The surface covered by this antibody Fv was mostly a sheet of β-strands, edged by loops and part of a helix, on a DUF3168 domain-containing protein from Eggerthellaceae. All the structures and binding effects described here were computed, and none was measured.

Target sequence: MDARELRRLLLETGMEVHYGHFTGDHPMPYLTYREVGTRDMSADNRALVRTRRWDIDLYTRGKQPEASAKVEALLDAHGIRFSATEYEAADGAFLQTVYEVRLMA

Starting design: VH: QVHLEESGGGLVKPGGSLRLSCVASGFTFSSYTMSWIRQAPGKGLEWLSYIDPSGSSTSNADSMKGRFTISRDNARSSLYLQVHSLRVEDTAVYYCARHPKQRGSKNAPIYHWGQGTLVTVSS VL: QSALTQPPSASGTPGQRVTISCSGSSSNIGDGYVHWYQQLPGTAPKLLIYSNYNRLSGVPDRFSGSRSGTSASLAISGLRSEDEADYYCAAWDSSLSGYVFGTGTKVTVL

In silico complex, binder last:
Amino acid sequence: MDARELRRLLLETGMEVHYGHFTGDHPMPYLTYREVGTRDMSADNRALVRTRRWDIDLYTRGKQPEASAKVEALLDAHGIRFSATEYEAADGAFLQTVYEVRLMA
Amino acid sequence: QVHLEESGGGLVKPGGSLRLSCVASGFTFSSYTMSWIRQAPGKGLEWLSYIDPSGSSTSNADSMKGRFTISRDNARSSLYLQVHSLRVEDTAVYYCARHPKQRGSKNAPIYHWGQGTLVTVSS
Amino acid sequence: QSALTQPPSASGTPGQRVTISCSGSSSNIGDGYVHWYQQLPGTAPKLLIYSNYNRLSGVPDRFSGSRSGTSASLAISGLRSEDEADYYCAAWDSSLSGYVFGTGTKVTVL
Repeated sequence: MDARELRRLLLETGMEVHYGHFTGDHPMPYLTYREVGTRDMSADNRALVRTRRWDIDLYTRGKQPEASAKVEALLDAHGIRFSATEYEAADGAFLQTVYEVRLMA
Repeated sequence: QVHLEESGGGLVKPGGSLRLSCVASGFTFSSYTMSWIRQAPGKGLEWLSYIDPSGSSTSNADSMKGRFTISRDNARSSLYLQVHSLRVEDTAVYYCARHPKQRGSKNAPIYHWGQGTLVTVSS
Repeated sequence: QSALTQPPSASGTPGQRVTISCSGSSSNIGDGYVHWYQQLPGTAPKLLIYSNYNRLSGVPDRFSGSRSGTSASLAISGLRSEDEADYYCAAWDSSLSGYVFGTGTKVTVL
């Protein structure tokens, strides 16, 4: 899956989707995505598996389970495993949920 | 707001023991992984240990070597570090810290820190 | 045991750009996220940058982070006197099942 395919997938949530970092002035909820890196993986001297690591960030006003459920259901429907980490803004203005995913190159 | 308050530091002789405490408020303590970190005077940060939300799983830096035991009491919203067989090199400020809520990995940063409590080991 | 390697110091005059390197391994920086902490004199460390490049709310945009391979960098553009502090990188290390901090960099504003 490449960047254009990932963006197209995320747009199915009905949220705005932006490449890159938090820039502040988008209507919430919205999504950002960025590739973190590429890693070659070996297991027990088997063939290398190349994966691309992506961060998918969900920004919400406070905790919004419906918004995170849309993102998670979409990832699950495509067999994409993820980790999820919640970061509370220091001033309480928003919640950022970061989904780390690994996609086959 | 998230607040973490450490206590139990002080002056102790080599070979002594202390129990450091951290009282948490402003969040559901039982839902978060917690850590202890220390910093010797004029030195860098050293992660010591974490404990998962239920208290059933811990991870310790090798420098702990069975002398330090992390625990928690979720009913009292409190984190503890029992320190034994103290040495002069254990002199440091000890920080209590909360991790962000995370599923499926353990790589999130140590985010909220207390003010620290000073332990001085001196004869 | 392991620490991420940082230069012990960095300096600049007001308005300059200062960068701080952080060097690790495949089991920490190469495998995941790098975080950056600022520690002002006499205070607890504060999370500045998380997950390589995300600024915590309230952190000025003159602070930026990046990661490449097993190395990371923190940049401070438009250096100001209030940026004088110690800076630490940090990462989870999968081989140690624990956190590792960098050796620390003292930033001085001349």

H: and L: mark the binder's heavy and light chains, and residues without a prefix belong to the target. Numbering runs sequentially along each chain, without an antibody numbering scheme.

In the starting design, the first running best, CDR-H3 lay along the target strand from Ala84 to Glu88. The light chain covered a charged patch that included Arg34, Arg39, Arg53, Asp55 and Glu100.

Round 1 tried H:P100T in CDR-H3, which was far inferior by the score. H:Pro100 had packed against Thr85 and Tyr87, whereas the threonine variant could not be placed reliably on the target. Proline restricts the backbone, so its removal may have loosened the loop.

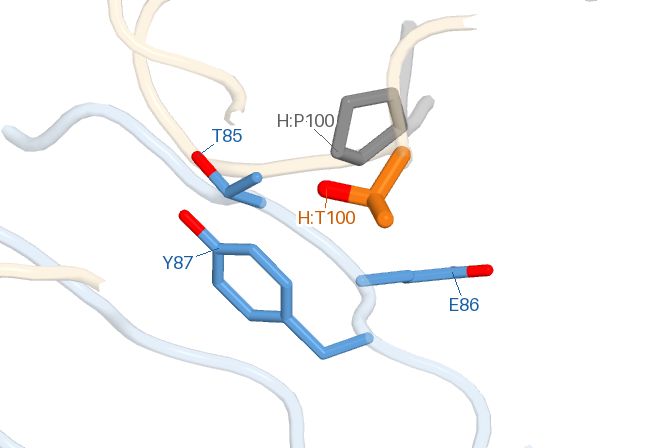
H:P100T overlaid on the earlier pose near Thr85, Glu86 and Tyr87, with the old side chain gray, the new one orange and target residues blue. The close-ups each come from a single predicted structure, whose polar contacts are dashed; the description keeps to bonds found in a majority of the models.

In round 2, L:Y53D in CDR-L2 left predicted binding about the same and was not kept. The tyrosine had rested against Arg34 and hydrogen-bonded to Asp55. Aspartate instead formed a salt bridge with Arg34 and a hydrogen bond to His21, apparently an even trade.

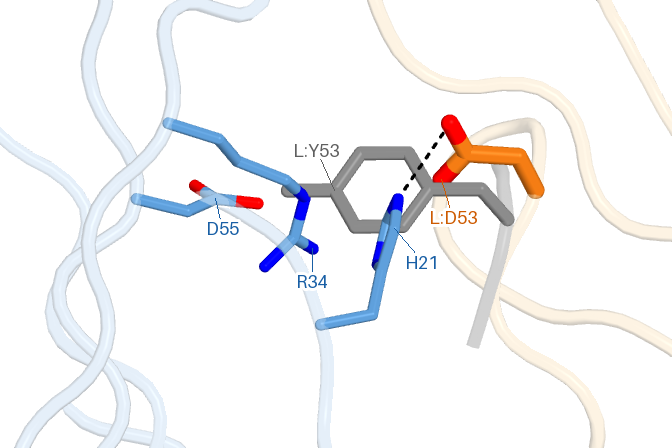
L:Y53D with His21, Arg34 and Asp55.

L:Y33R, in round 3, was predicted to boost binding and became the running best. The CDR-L1 tyrosine had simply packed on Glu100. Arginine preserved that packing and added salt bridges to Asp55 and Glu100, suggesting that this acidic pair rewarded a long, positive side chain.

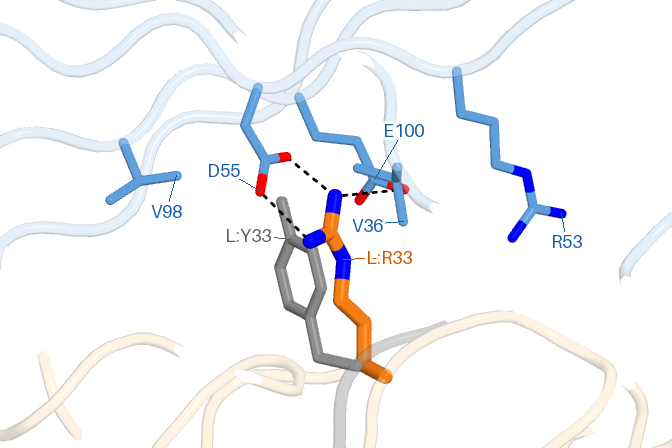
L:Y33R among Val36, Arg53, Asp55, Val98 and Glu100.

Round 4 introduced H:K101T, and the design was much less likely to bind, by the model. H:Lys101 in CDR-H3 had made a backbone-to-backbone hydrogen bond with Glu86, but the variant had no dependable pose. Threonine could make that bond too, so the lost contact alone explained little; the lysine's length or charge may have mattered.

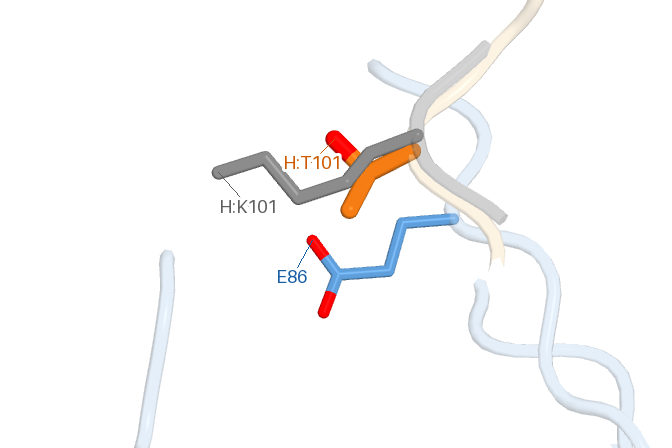
H:K101T beside Glu86.

With H:R98K in round 5, the score hardly moved, and the running best stood. Arginine at the base of CDR-H3 had formed a salt bridge with Glu88, while lysine found no lasting partner. Elsewhere, H:Asn107 regained a hydrogen bond to Glu100 and L:Ser57 lost its packing on Phe94. The bridge appeared dispensable.

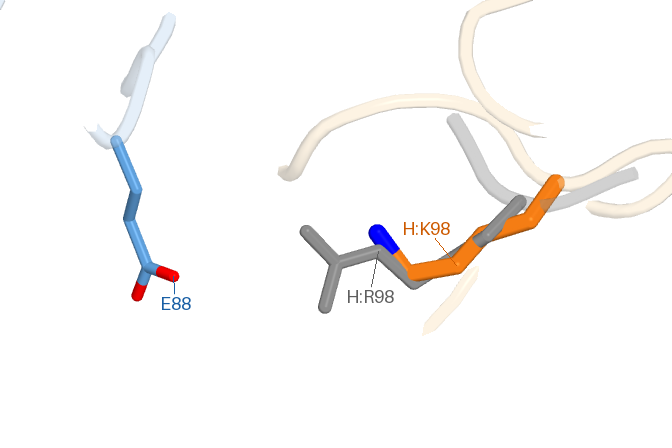
H:R98K beside Glu88.

Round 6 tested H:P100D, which was predicted to diminish binding sharply. Proline's packing on Thr85 and Tyr87 again gave way to an uncertain pose. Besides freeing the backbone, aspartate brought negative charge toward a strand already bearing Glu86 and Glu88, a possible further cost.

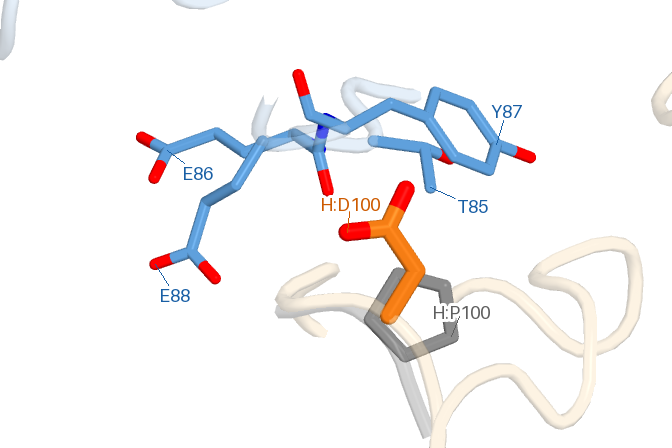
H:P100D superimposed on the earlier pose, with Thr85, Glu86, Tyr87 and Glu88.

L:N54Y followed in round 7, proved superior by the score and was carried forward. The CDR-L2 asparagine had only grazed His21, Asp55, Asp57 and Gln96. Tyrosine packed against all four and Val98, and hydrogen-bonded to both aspartates, while the H:Asn107 bond to Glu100 also appeared. A large ring with a polar tip probably filled space that asparagine had left open.

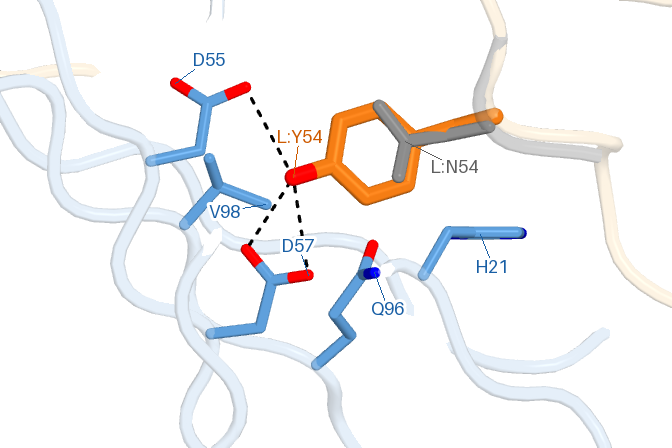
L:N54Y among His21, Asp55, Asp57, Gln96 and Val98.

In round 8, H:G104S made the design far less likely to bind, by the model. This CDR-H3 glycine had brushed Phe82 and Ser83. Serine packed on Ser83, but the hydrogen bonds from H:Gln102 to Thr85 and from H:Asn107 to Glu100 disappeared. The loop may have needed a backbone shape that glycine adopts most easily.

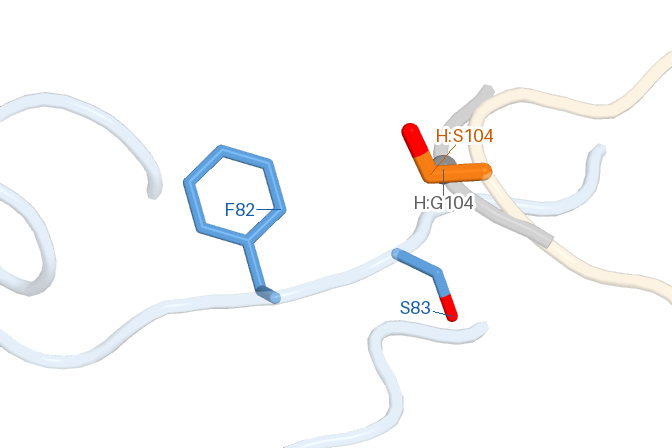
H:G104S near Phe82 and Ser83.

H:P109W, the round 9 substitution, was greatly inferior by the score. This CDR-H3 proline had sat against Tyr87, and with tryptophan no convincing complex emerged. Added bulk, lost rigidity or both could have been responsible.

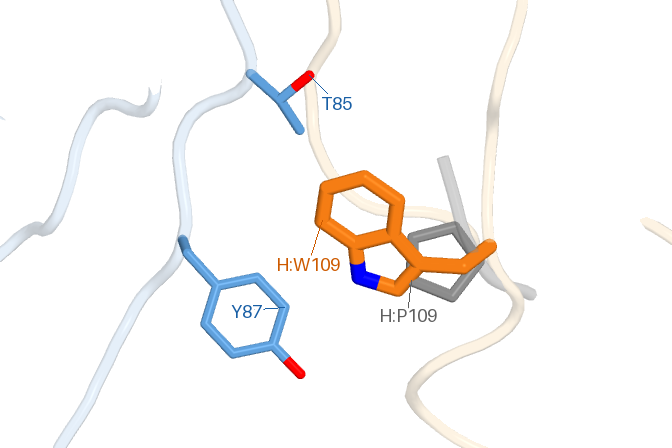
H:P109W near Thr85 and Tyr87.

Round 10 brought H:N107E, predicted to diminish binding. The CDR-H3 asparagine had hydrogen-bonded to Glu100. Glutamate reached Arg53 for a salt bridge but placed its negative charge close to Glu100, and that repulsion plausibly outweighed the gain.

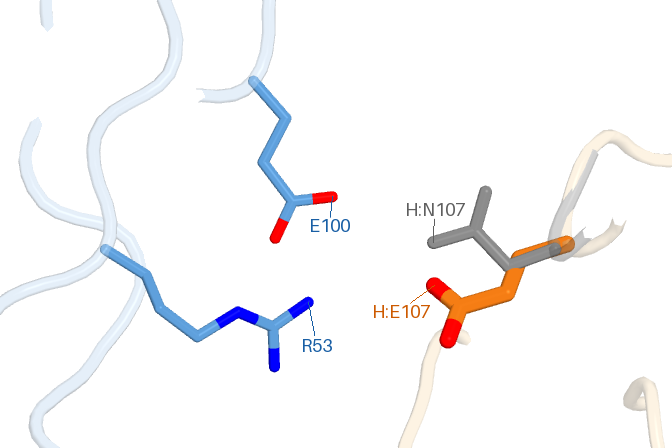
H:N107E with Arg53 and Glu100.

H:P100L in round 11 was inferior by the score. Leucine retained proline's packing on Tyr87 but not on Thr85. Also lost were the contacts of H:Arg98 with Glu88, H:Asn107 with Glu100 and H:Pro109 with Tyr87. The penalty was milder than with threonine or aspartate, suggesting that a nonpolar side chain replaced some of proline's packing but not its control of the loop.

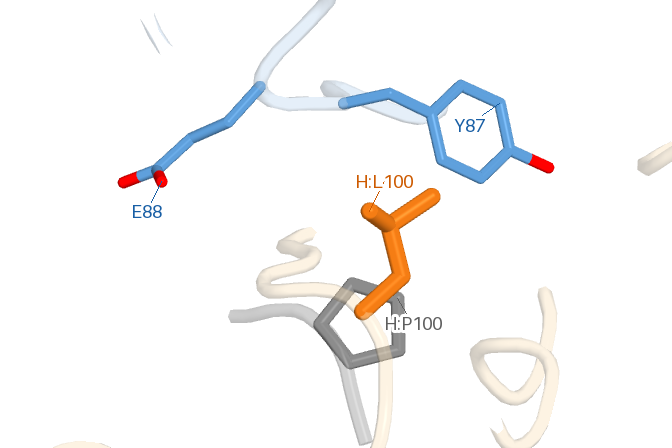
H:P100L near Tyr87 and Glu88, with the old binder overlaid on the new pose.

Round 12 tried H:Y111L, which was more likely to bind, by the model, and became the running best. The CDR-H3 tyrosine had packed on Tyr87 and hydrogen-bonded to the Glu88 backbone. Leucine made no persistent target contact, and the bridge from H:Arg98 to Glu88 vanished as well. The contacts did not explain this gain.

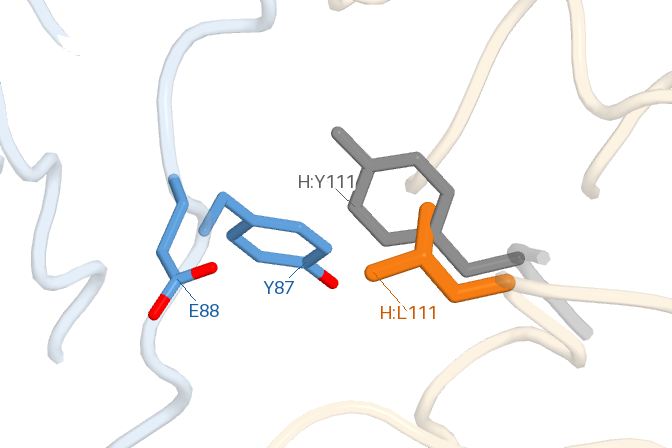
H:Y111L near Tyr87 and Glu88.

For L:N28I in round 13, predicted binding was essentially unchanged, and it was set aside. Neither residue at this CDR-L1 position engaged the target steadily. Nearby, L:Asp31 gained packing on Arg39 but lost a salt bridge to Arg53, while L:Arg33 lost contact with Val36 and L:Tyr53 its bond to Asp55.

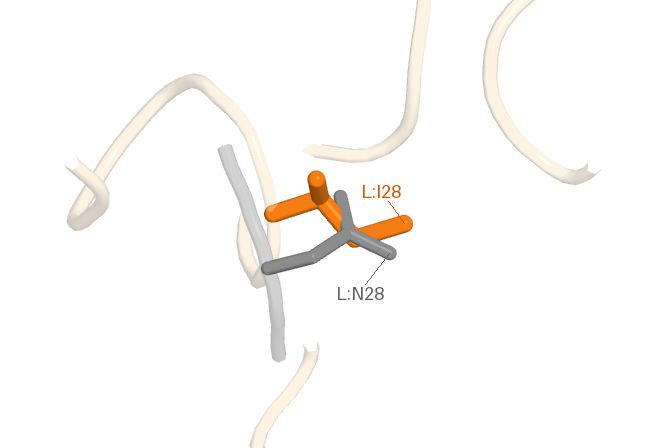
L:N28I, with no target residue near enough to draw.

Round 14's H:Y32H scored about level with the running best, which stayed in place. The CDR-H1 tyrosine had only skimmed Glu88, and histidine made no stable contact. The H:Arg98 bridge to Glu88 returned, again suggesting that it counted for little.

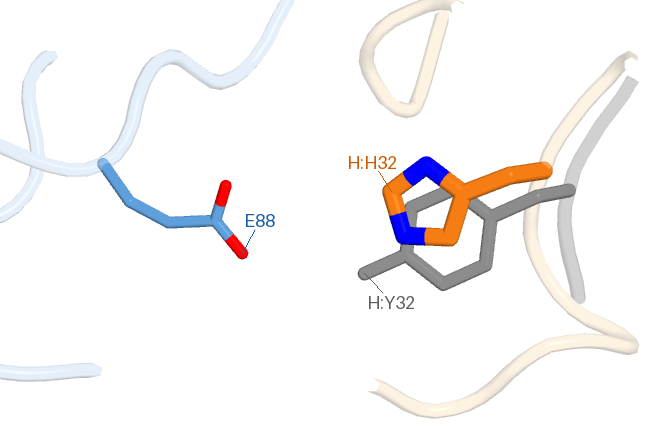
H:Y32H near Glu88.

Round 15 combined L:G30V + L:N52Y + L:L56R, a set that was predicted to boost binding and was adopted. In CDR-L1, L:Val30 made a backbone hydrogen bond to Arg53 where glycine had no regular contact, while L:Asp31 gave up its own bonds to Arg53. In CDR-L2, L:Tyr52 packed on Val36, which asparagine had scarcely reached, and hydrogen-bonded to Arg53. L:Arg56 bonded to the Glu88 backbone, where leucine had made no steady contact. The longer, hydrogen-bonding CDR-L2 side chains plausibly extended the interface, but no single substitution could be credited.

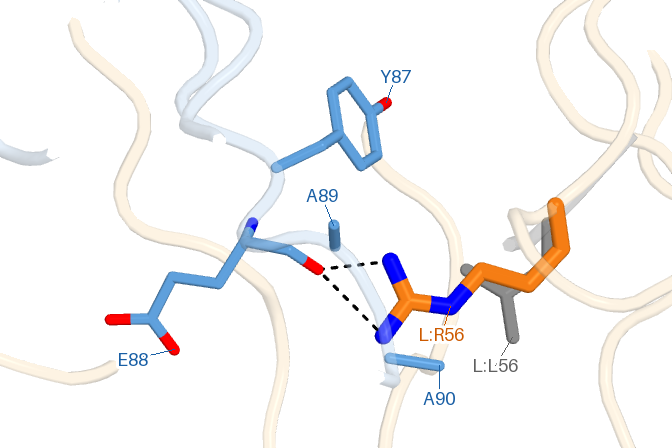
L:L56R with Tyr87, Glu88, Ala89 and Ala90.

In round 16, H:K101R + H:R103Y + L:V30T was about as likely to bind, by the model, and was not retained. H:Arg101 kept lysine's backbone bond to Glu86 and added packing and a salt bridge there, though it approached the like-charged Lys63. H:Tyr103 packed on Ala84 and kept the backbone bond to it, but lost arginine's bridge to Glu72. L:Thr30 preserved the backbone bond to Arg53. All three main-chain bonds survived, and the side-chain gains and losses may have cancelled.

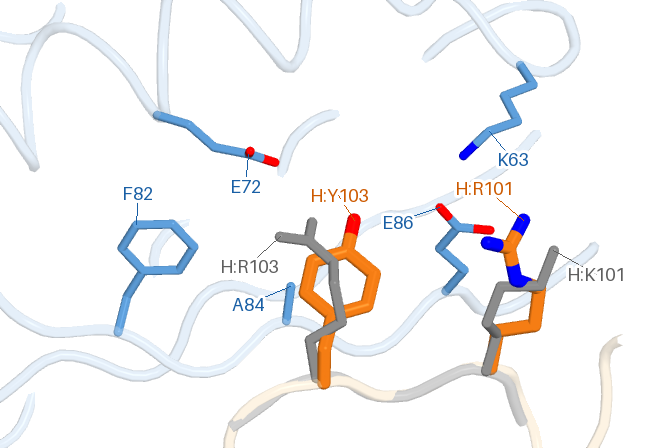
H:R103Y and H:K101R with Lys63, Glu72, Phe82, Ala84 and Glu86.

H:P109L, in round 17, was predicted to diminish binding severely. Leucine still packed on Tyr87 and L:Ser51 gained a hydrogen bond to it, but L:Tyr54 lost its packing on Asp55 and Val98. As with tryptophan, the larger, less constrained residue may have disturbed how the two chains sat on the sheet.

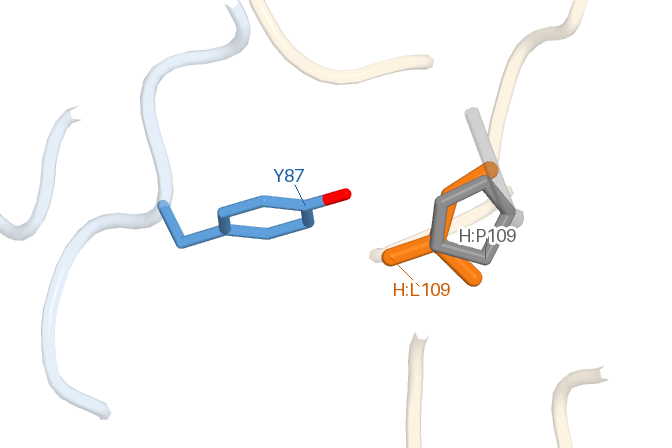
H:P109L against Tyr87.

Round 18 tested L:D31P + L:Y50S + L:Y53H, which was inferior by the score. L:Pro31 lost aspartate's salt bridge to Arg39 and only grazed Arg53. In the framework, L:Ser50 hardly reached Tyr87, where tyrosine had packed while also bonding to Gln96. L:His53 packed on Arg34 and Val36 but lacked the bond to Asp55. L:Gly32 gained a backbone bond to Arg53, L:Arg56 shifted from Glu88 to Tyr87 and Gln96, and L:Arg33 left Val36. The new contacts apparently fell short of replacing the old, though the cost could not be assigned to one substitution.

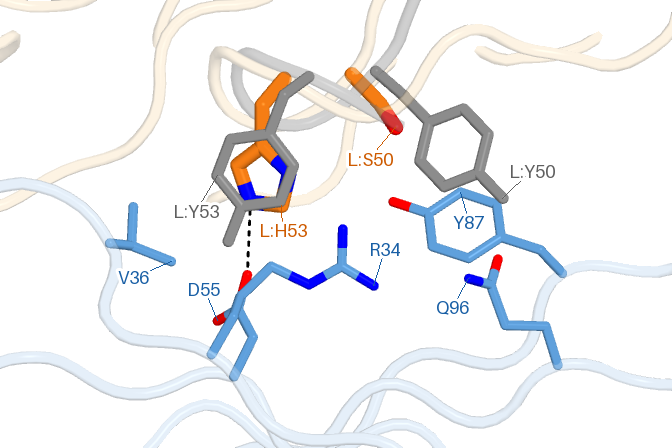
L:Y53H and L:Y50S with Arg34, Val36, Asp55, Tyr87 and Gln96.

The overall best was the round 15 design, carrying H:Y111L + L:G30V + L:Y33R + L:N52Y + L:N54Y + L:L56R. It was far superior to the start by the score, and its interface was predicted with confidence.

Final design: VH: QVHLEESGGGLVKPGGSLRLSCVASGFTFSSYTMSWIRQAPGKGLEWLSYIDPSGSSTSNADSMKGRFTISRDNARSSLYLQVHSLRVEDTAVYYCARHPKQRGSKNAPILHWGQGTLVTVSS VL: QSALTQPPSASGTPGQRVTISCSGSSSNIVDGRVHWYQQLPGTAPKLLIYSYYYRRSGVPDRFSGSRSGTSASLAISGLRSEDEADYYCAAWDSSLSGYVFGTGTKVTVL

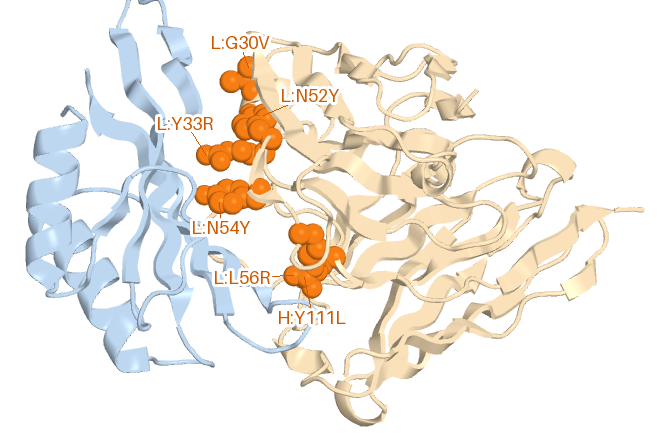
The final complex, with the target pale blue, the binder pale orange and side chains that differ from the start as orange spheres.

Against this target, the predictions favored a CDR-H3 that bonded backbone to backbone with Ala84 and Glu86 and kept its shape: H:Pro100 and H:Pro109 against Tyr87, H:Gly104 near Ser83, a long basic residue at H:101 and neutral H:Asn107 beside Glu100. At H:111 they preferred leucine to tyrosine, for reasons the contacts left unclear.

On the light chain, they favored arginine at L:33 for Asp55 and Glu100, and tyrosine at L:54 for the patch around Asp55, Asp57 and Val98. L:Val30, L:Tyr52 and L:Arg56 were supported only as a group, as was keeping L:Asp31, L:Tyr50 and L:Tyr53, although the last tolerated aspartate. The changes to avoid, by the model, were replacing those CDR-H3 prolines or that glycine, putting threonine at H:101, and placing an acid next to Glu100.